The target is a bacterial SCP orthologue domain-containing protein.

Target sequence: MTDPLDAWLDGGAAPPRSVIKEAVKESLAALAETAPGHSVEVRVVPYAAIQCIEGPRHTRGTPPNTVECDARTWLGLATGRLNWTDAVRSGTVSASGSRAAEVADHLPLR

Starting nanobody, numbered sequentially along the chain: DVQLVESGGGLVQPGGSLRLSCAASGFSLIFSSLGWFRQAPGKEREFIGAIGRVNDKTYYADSEQGRFTISRDNSKNTLYLQMNSLRPEDTAVYYCAKLLVFDKDLFGPENYEYWGQGTLVTVSS

In silico complex, binder last:
């Protein structure tokens, strides 16, 4: 058997949406295991979001720490196919808040 | 559709070794936590060990520590169980299973959502 994500992440055809959704959910769970906490929210639109990284929760009236991107971008970062700095510079990752970039300290996940 | 297919079971003499495979399809195992269980006739399904989502950290039932090794090959979307120093008491159907996403402990079979059909291991002279 071959990993159903590899062809897609290497520039080929997308796997079924169910494969993508599961991979997003499991990779976000992996991030939360590596960096548990509630200080930064990572949103992989439209599939899932989690909170991670130790520290205070976001409080009303202050800018939240968020990372937002699509599934191909997220899984590219998680597998080491994409560089965080390049993804933020190009706008494929939207990172907001003073602590959002700390997500990069835990990438790649594999 | 998520599928797990175990293979590599068979008849082996006491003291022997076997490597079981669990081929995954319908999901990527790269970020999955997967476990191995076994069930001898008339007994409950028994946890053997599991592999975590990151760093390939492995966890084993206390009774099996040292004889069995879990690994994965992400390029083949396959999980392995290497079993050494096999005993007649290891005779069972062996199952691989995929853990539910989010914060489940690894030891309970109720925490696994997808299961293979099993592969029979018989340890006998």
């Amino acid at each position: 058997m071959t990993d159903p994500l590899d062809a897609w992440l290497d520039g080929g055809a997308a796997p079924p949406r169910s494969v993508i959704k599961e991979a997003v959910k499991e990779s976000l769970a992996a991030l939360a295991e590596t960096a548990p906490g509630h200080s930064v929210e990572v949103r992989v639109v439209p599939y899932a979001a989690i909170q991670c990284i130790e520290g205070p929760r976001h409080t009303r009236g202050t800018p939240p720490n968020t990372v937002e991107c699509d599934a191909r971008t997220w899984l590219g970062l998680a597998t080491g196919r994409l560089n965080w700095t390049d993804a933020v510079r190009s706008g494929t990752v939207s990172a907001s808040g003073s602590r959002a970039a700390e997500v990069a300290d835990h990438l790649p996940l594999r | 559709d998520v599928q797990l297919v175990e293979s590599g079971g068979g008849l082996v003499q006491p003291g022997g070794s076997l490597r079981l495979s669990c081929a995954a399809s319908g999901f990527s195992l790269i970020f999955s936590s997967l476990g191995w269980f076994r069930q001898a006739p008339g007994k409950e399904r028994e946890f053997i060990g599991a592999i975590g989502r990151v760093n390939d950290k492995t966890y084993y039932a206390d009774s099996e520590q040292g004889r069995f090794t879990i690994s994965r090959d992400n390029s083949k979307n396959t999980l392995y169980l290497q079993m050494n120093s096999l005993r007649p008491e290891d005779t069972a159907v062996y199952y691989c299973a995929k853990l539910l996403v989010f914060d489940k402990d690894l030891f309970g079979p109720e925490n696994y959502e997808y299961w293979g059909q099993g592969t029979l291991v018989t340890v006998s002279s």

All structures and binding outcomes here are computed predictions rather than measurements.

## Variant 1: F31M+V54P

The predicted outcome of F31M+V54P for target engagement is a large loss. In the starting binder, Phe31 in CDR1 nestles among target Glu26, Ser27, Ala78, Thr79, Leu109 and Arg110, while Val54 in CDR2 rests on target Ala30. The variant has no reliable placement. Losing the broad aromatic surface may matter, but so may proline's restriction of the backbone.

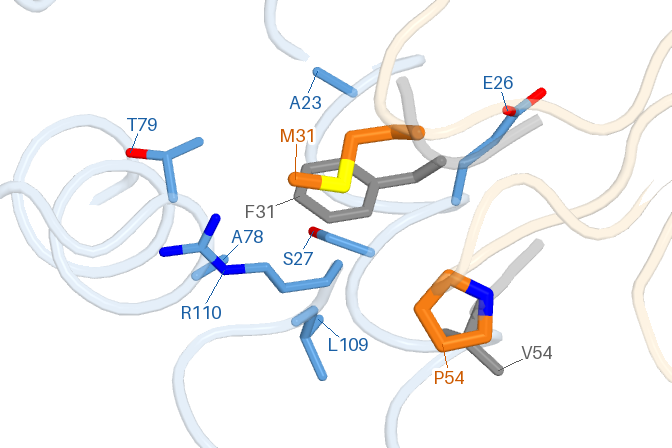
F31M+V54P near target Glu26, Ala78 and Leu109, with old side chains gray, new ones orange and target residues blue. Here and below, any dashes link polar atoms that lie close in one sampled model; the text counts only contacts that most of the models share.

## Variant 2: I30V+V54Y

With I30V+V54Y, affinity is expected to fall sharply. Binder Ile30 in CDR1 originally touches target Arg110, and binder Val54 meets target Ala30. The new contacts are uncertain. Tyrosine may be too bulky at position 54, though its effect cannot be separated from shortening residue 30.

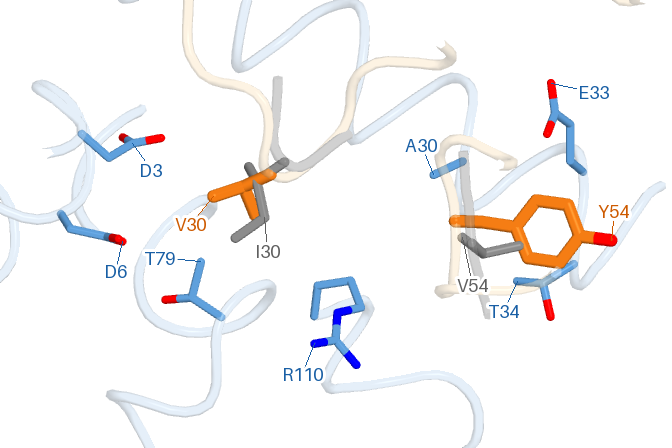
I30V+V54Y near target Ala30, Glu33 and Arg110.

## Variant 3: R53H+K98H

R53H+K98H is expected to weaken the complex greatly. Binder Arg53 in CDR2 forms salt bridges with target Glu26 and Glu33, and Lys98 in CDR3 with target Glu22 and Glu26. No dependable bound structure emerges for the variant. Histidine is shorter and mostly neutral, so it probably suits this acidic helix poorly.

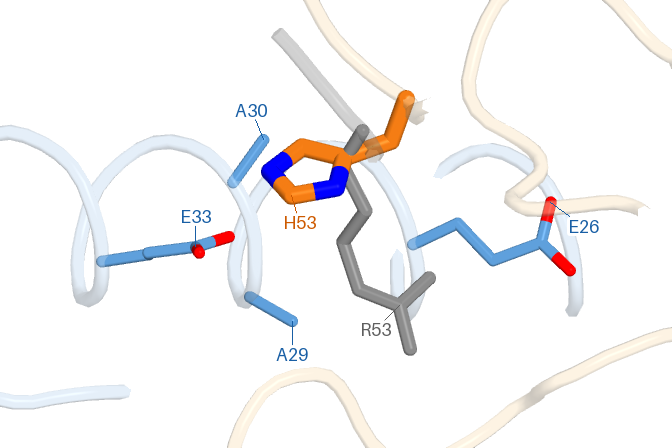
R53H near target Glu26, Ala29, Ala30 and Glu33.

## Variant 4: I30R+V101P

For I30R+V101P, predicted affinity improves. Binder residue 30 trades packing against target Arg110 for salt bridges with target Asp3 and Asp6, despite the target's positive Arg81 nearby. Pro101 in CDR3 keeps valine's contacts with target Lys25 and Glu26. Elsewhere, binder Ser32 loses its hydrogen bond to target Glu26, and binder Asp56 its salt bridge to target Arg110. The new charge pairing, a stiffer loop or both may outweigh these losses. Both changes carry forward.

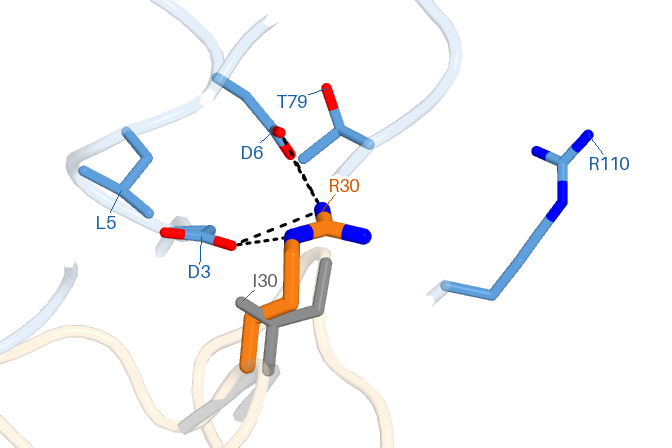
I30R near target Asp3, Asp6 and Arg110.

## Variant 5: S28R+P101A

The modelled outcome of S28R+P101A is a large loss against the best design so far. Ser28 in CDR1 hydrogen-bonds to target Asp3 and lies against target Pro4 and Leu5, while binder Pro101 meets the acidic helix. Arginine may crowd the serine's site and alanine may loosen CDR3, but the variant's position is too uncertain to tell.

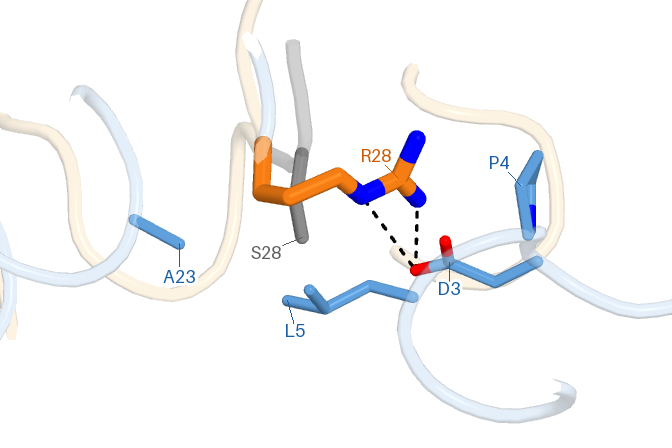
S28R near target Asp3, Pro4 and Leu5.

## Variant 6: R30K+F102S

With R30K+F102S, affinity is predicted to drop steeply. Beforehand, binder Arg30 pairs with target Asp3 and Asp6, and Phe102 in CDR3 covers target Ala29 and Ile50. The replacements' contacts are unresolved. Lysine keeps the charge but lacks arginine's forked hydrogen-bonding group, and serine gives up nonpolar surface, so either could contribute.

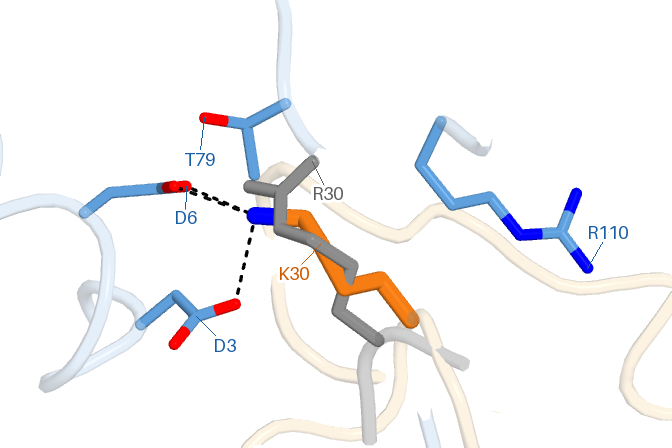
R30K near target Asp3 and Asp6.

## Variant 7: V54I+L100P

V54I+L100P is expected to strengthen the complex. In the best design so far, binder Val54 only grazes target Ala30, Thr34 and Leu109, whereas isoleucine settles against that alanine. Binder Asn55 also gains a backbone-to-backbone hydrogen bond with target Arg110, which loses its contact with binder Phe31. Residue 100 in CDR3 only skims target Glu26 before and after, so any benefit from proline may lie in loop shape. Both changes are kept.

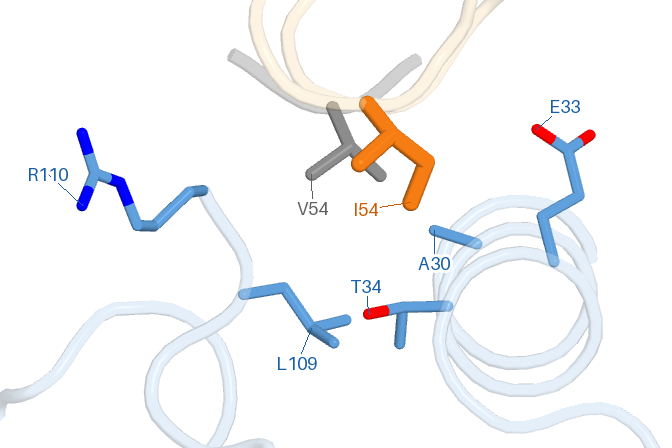
V54I near target Ala30, Leu109 and Arg110.

## Variant 8: D103E+G108R

For D103E+G108R, computed affinity improves. Neither CDR3 position makes lasting contact with the target before or after, so the contacts do not explain the gain. Both changes join the best design so far.

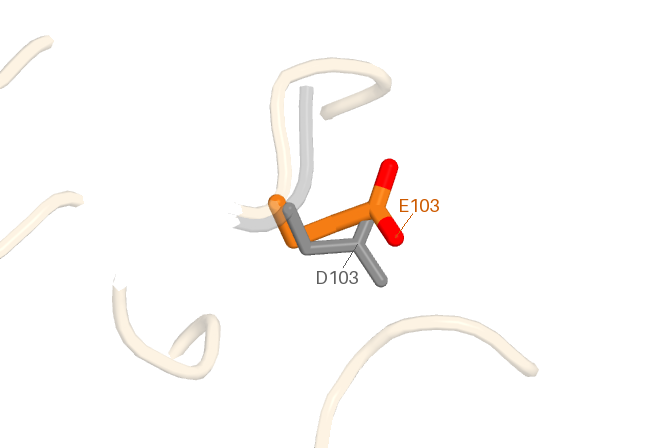
D103E, with no target residue close enough to draw.

## Variant 9: F31M+S33I

The predicted outcome of F31M+S33I for engagement is a loss. Binder Met31 retains target Ser27 and Leu109 and adds target Ala30, but gives up the ring's contacts with target Glu26, Ala78 and Thr79. Binder residue 33 stays marginal, brushing target Glu33 instead of Glu26. Binder Ser32 regains its hydrogen bond to target Glu26, apparently too little to offset the lost packing.

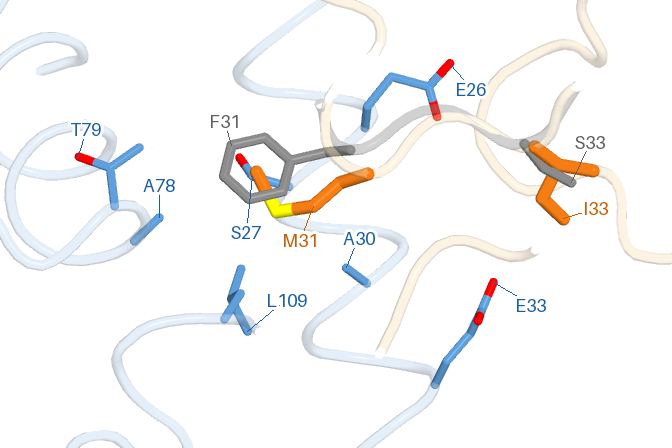
F31M+S33I near target Glu26, Glu33, Ala78 and Thr79.

## Variant 10: F31R+K98R

With F31R+K98R, affinity is expected to decrease greatly. The variant cannot be placed with confidence. Arginine at binder position 31 would put a charge where phenylalanine meets target Ala78 and Leu109, a plausible cost. At binder position 98 it preserves the charge facing target Glu22 and Glu26, but alters the geometry.

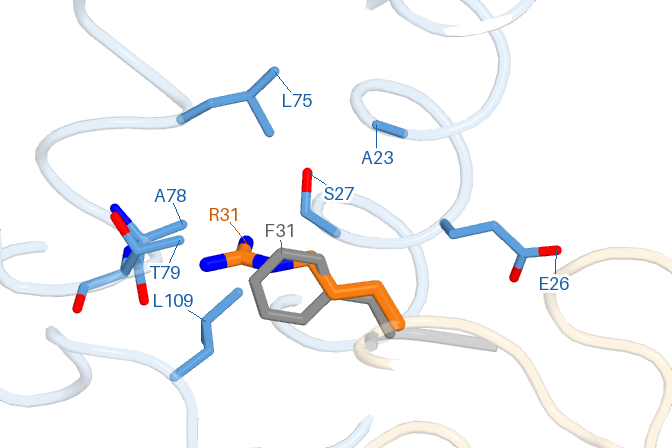
F31R laid onto the earlier design's pose, near target Leu75, Ala78 and Leu109.

## Variant 11: S28R+L99K

S28R+L99K is expected to weaken the complex severely. Binder Arg28 forms a salt bridge with target Asp3 but loses serine's packing against target Pro4 and Leu5. Meanwhile, binder Arg30 loses its bridges to target Asp3 and Asp6, suggesting that the arginines compete for one acidic patch. Residue 99 in CDR3 still only grazes target Glu26.

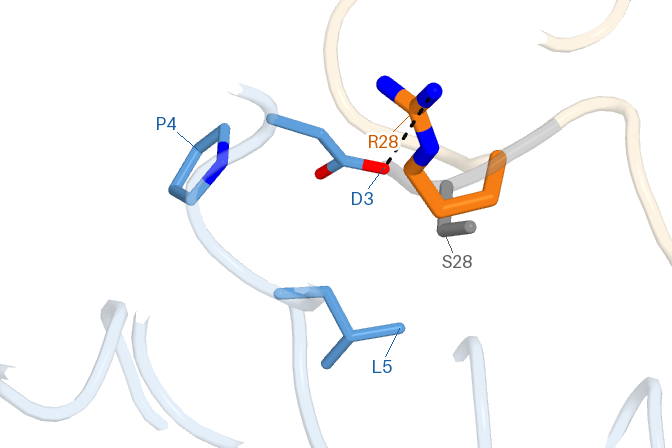
S28R beside target Asp3, Pro4 and Leu5.

## Variant 12: S32K+L99Y

For S32K+L99Y, predicted affinity is far worse. Binder Ser32 and Leu99 each only brush target Glu26, and no trustworthy contacts are available for their replacements. Larger side chains may disturb the loops here, even when one carries a complementary charge.

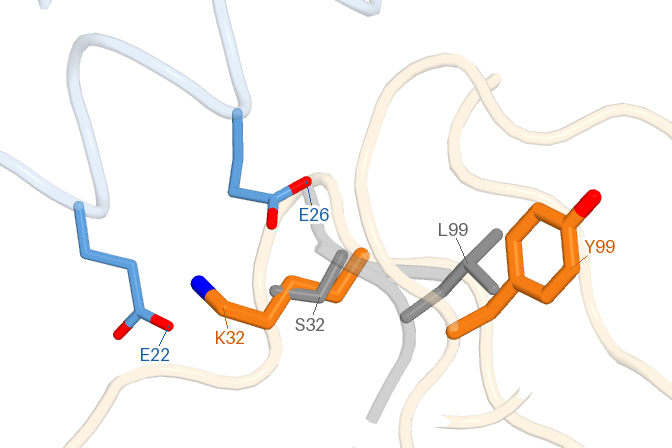
S32K+L99Y near target Glu22 and Glu26.

## Variant 13: G26L+F31Y

The modelled outcome of G26L+F31Y is essentially unchanged engagement. Binder Tyr31 keeps most of phenylalanine's packing, losing target Thr79 but hydrogen-bonding to the backbone of target Ala78. Binder residue 26 in CDR1 hardly reaches target Val19 either way. Keeping the ring probably preserves the fit. Neither change carries forward.

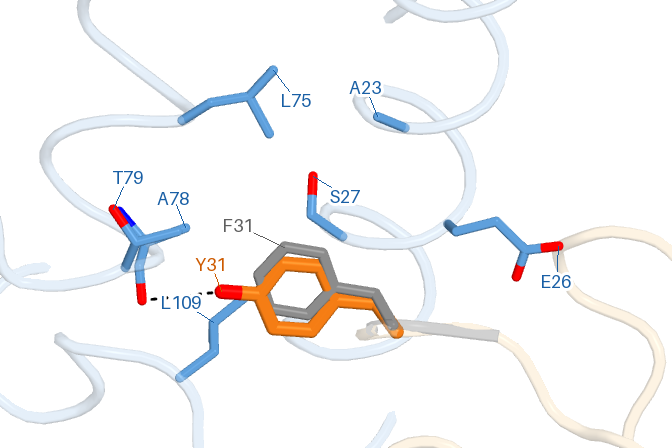
F31Y near target Ser27, Ala78, Thr79 and Leu109.

## Variant 14: R53N+P101H

With R53N+P101H, affinity is predicted to fall sharply. Short, neutral binder Asn53 loses arginine's salt bridges to target Glu26 and Glu33 and its packing along that helix, a likely cause. Binder His101 still meets target Lys25 and Glu26 but exchanges target Glu22 for Ala29. The backbone hydrogen bond between binder Asn55 and target Arg110 also disappears.

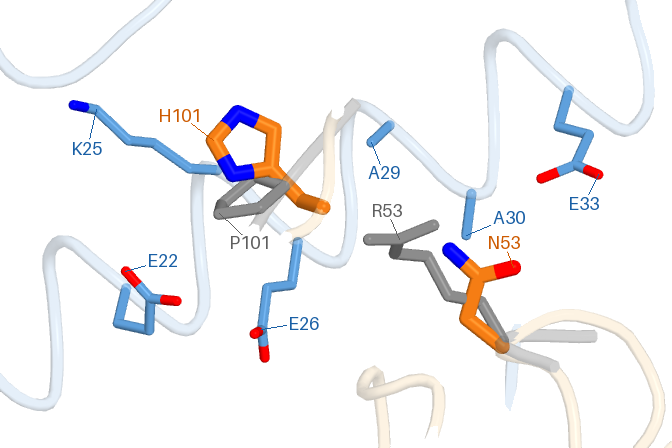
R53N+P101H near target Glu22, Lys25, Glu26 and Glu33.

## Variant 15: S32N+I54W

S32N+I54W is expected to make the complex much weaker. Binder Ser32 lies at the edge of target Glu26, and binder Ile54 sits against target Ala30. The variant's arrangement is uncertain, but tryptophan, like tyrosine earlier, may overfill position 54. A cost from asparagine cannot be excluded.

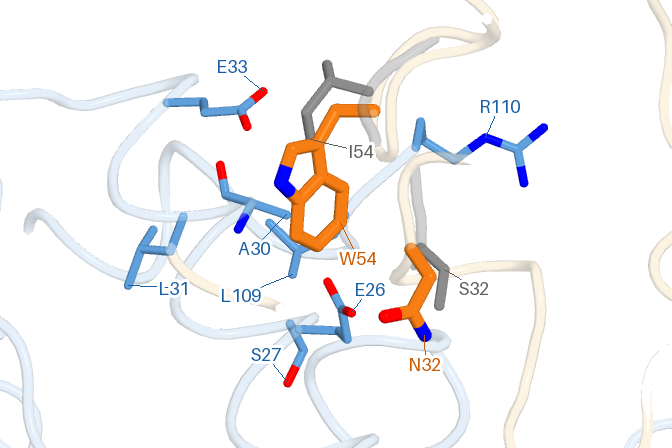
S32N+I54W laid onto the earlier design's pose, near target Glu26, Ala30 and Leu109.

## Variant 16: R30P+F31G

For R30P+F31G, computed affinity worsens greatly. No credible bound arrangement results. The changes remove both the charge that pairs with target Asp3 and Asp6 and the ring beside target Ala78 and Leu109, and may also reshape CDR1.

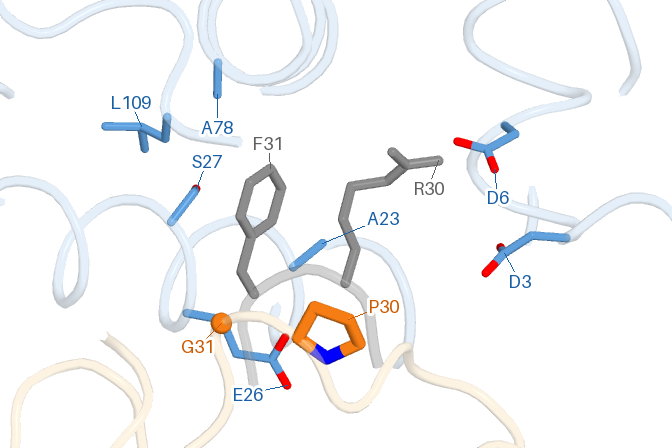
R30P+F31G near target Asp3, Asp6, Ala78 and Leu109.

## Final design

The best design overall is variant 8, which carries I30R+V54I+L100P+V101P+D103E+G108R. It is predicted to bind far better than the start, with a confidently modelled interface.

Final sequence: DVQLVESGGGLVQPGGSLRLSCAASGFSLRFSSLGWFRQAPGKEREFIGAIGRINDKTYYADSEQGRFTISRDNSKNTLYLQMNSLRPEDTAVYYCAKLPPFEKDLFRPENYEYWGQGTLVTVSS

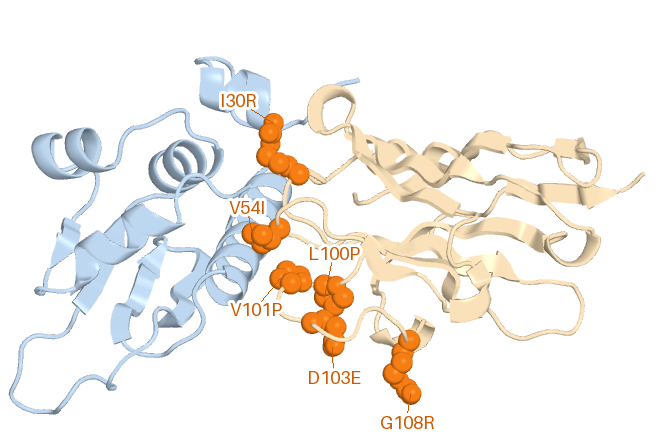
The whole final complex, with the target pale blue, the binder pale orange and side chains that differ from the start as orange spheres.

## What the predictions favor

The predictions favor precisely placed positive charges on the binder: Arg30 facing target Asp3 and Asp6, Arg53 facing target Glu26 and Glu33, and Lys98 facing target Glu22 and Glu26.

For packing, they favor phenylalanine or tyrosine at binder position 31, a small Ser28 beside target Asp3, and a medium aliphatic Ile54 against target Ala30. In CDR3, Pro101 lies along the acidic helix, Pro100 may steady the loop, and Phe102 covers target Leu28, Ala29 and Ile50.

Because every variant pairs two changes, individual preferences remain inferences. The predictions argue against removing the binder's rings at 31 or 102, neutralizing 53 or 98, replacing Arg30 even with lysine, enlarging 32, placing bulky aromatics at 54, or adding a competing arginine at 28.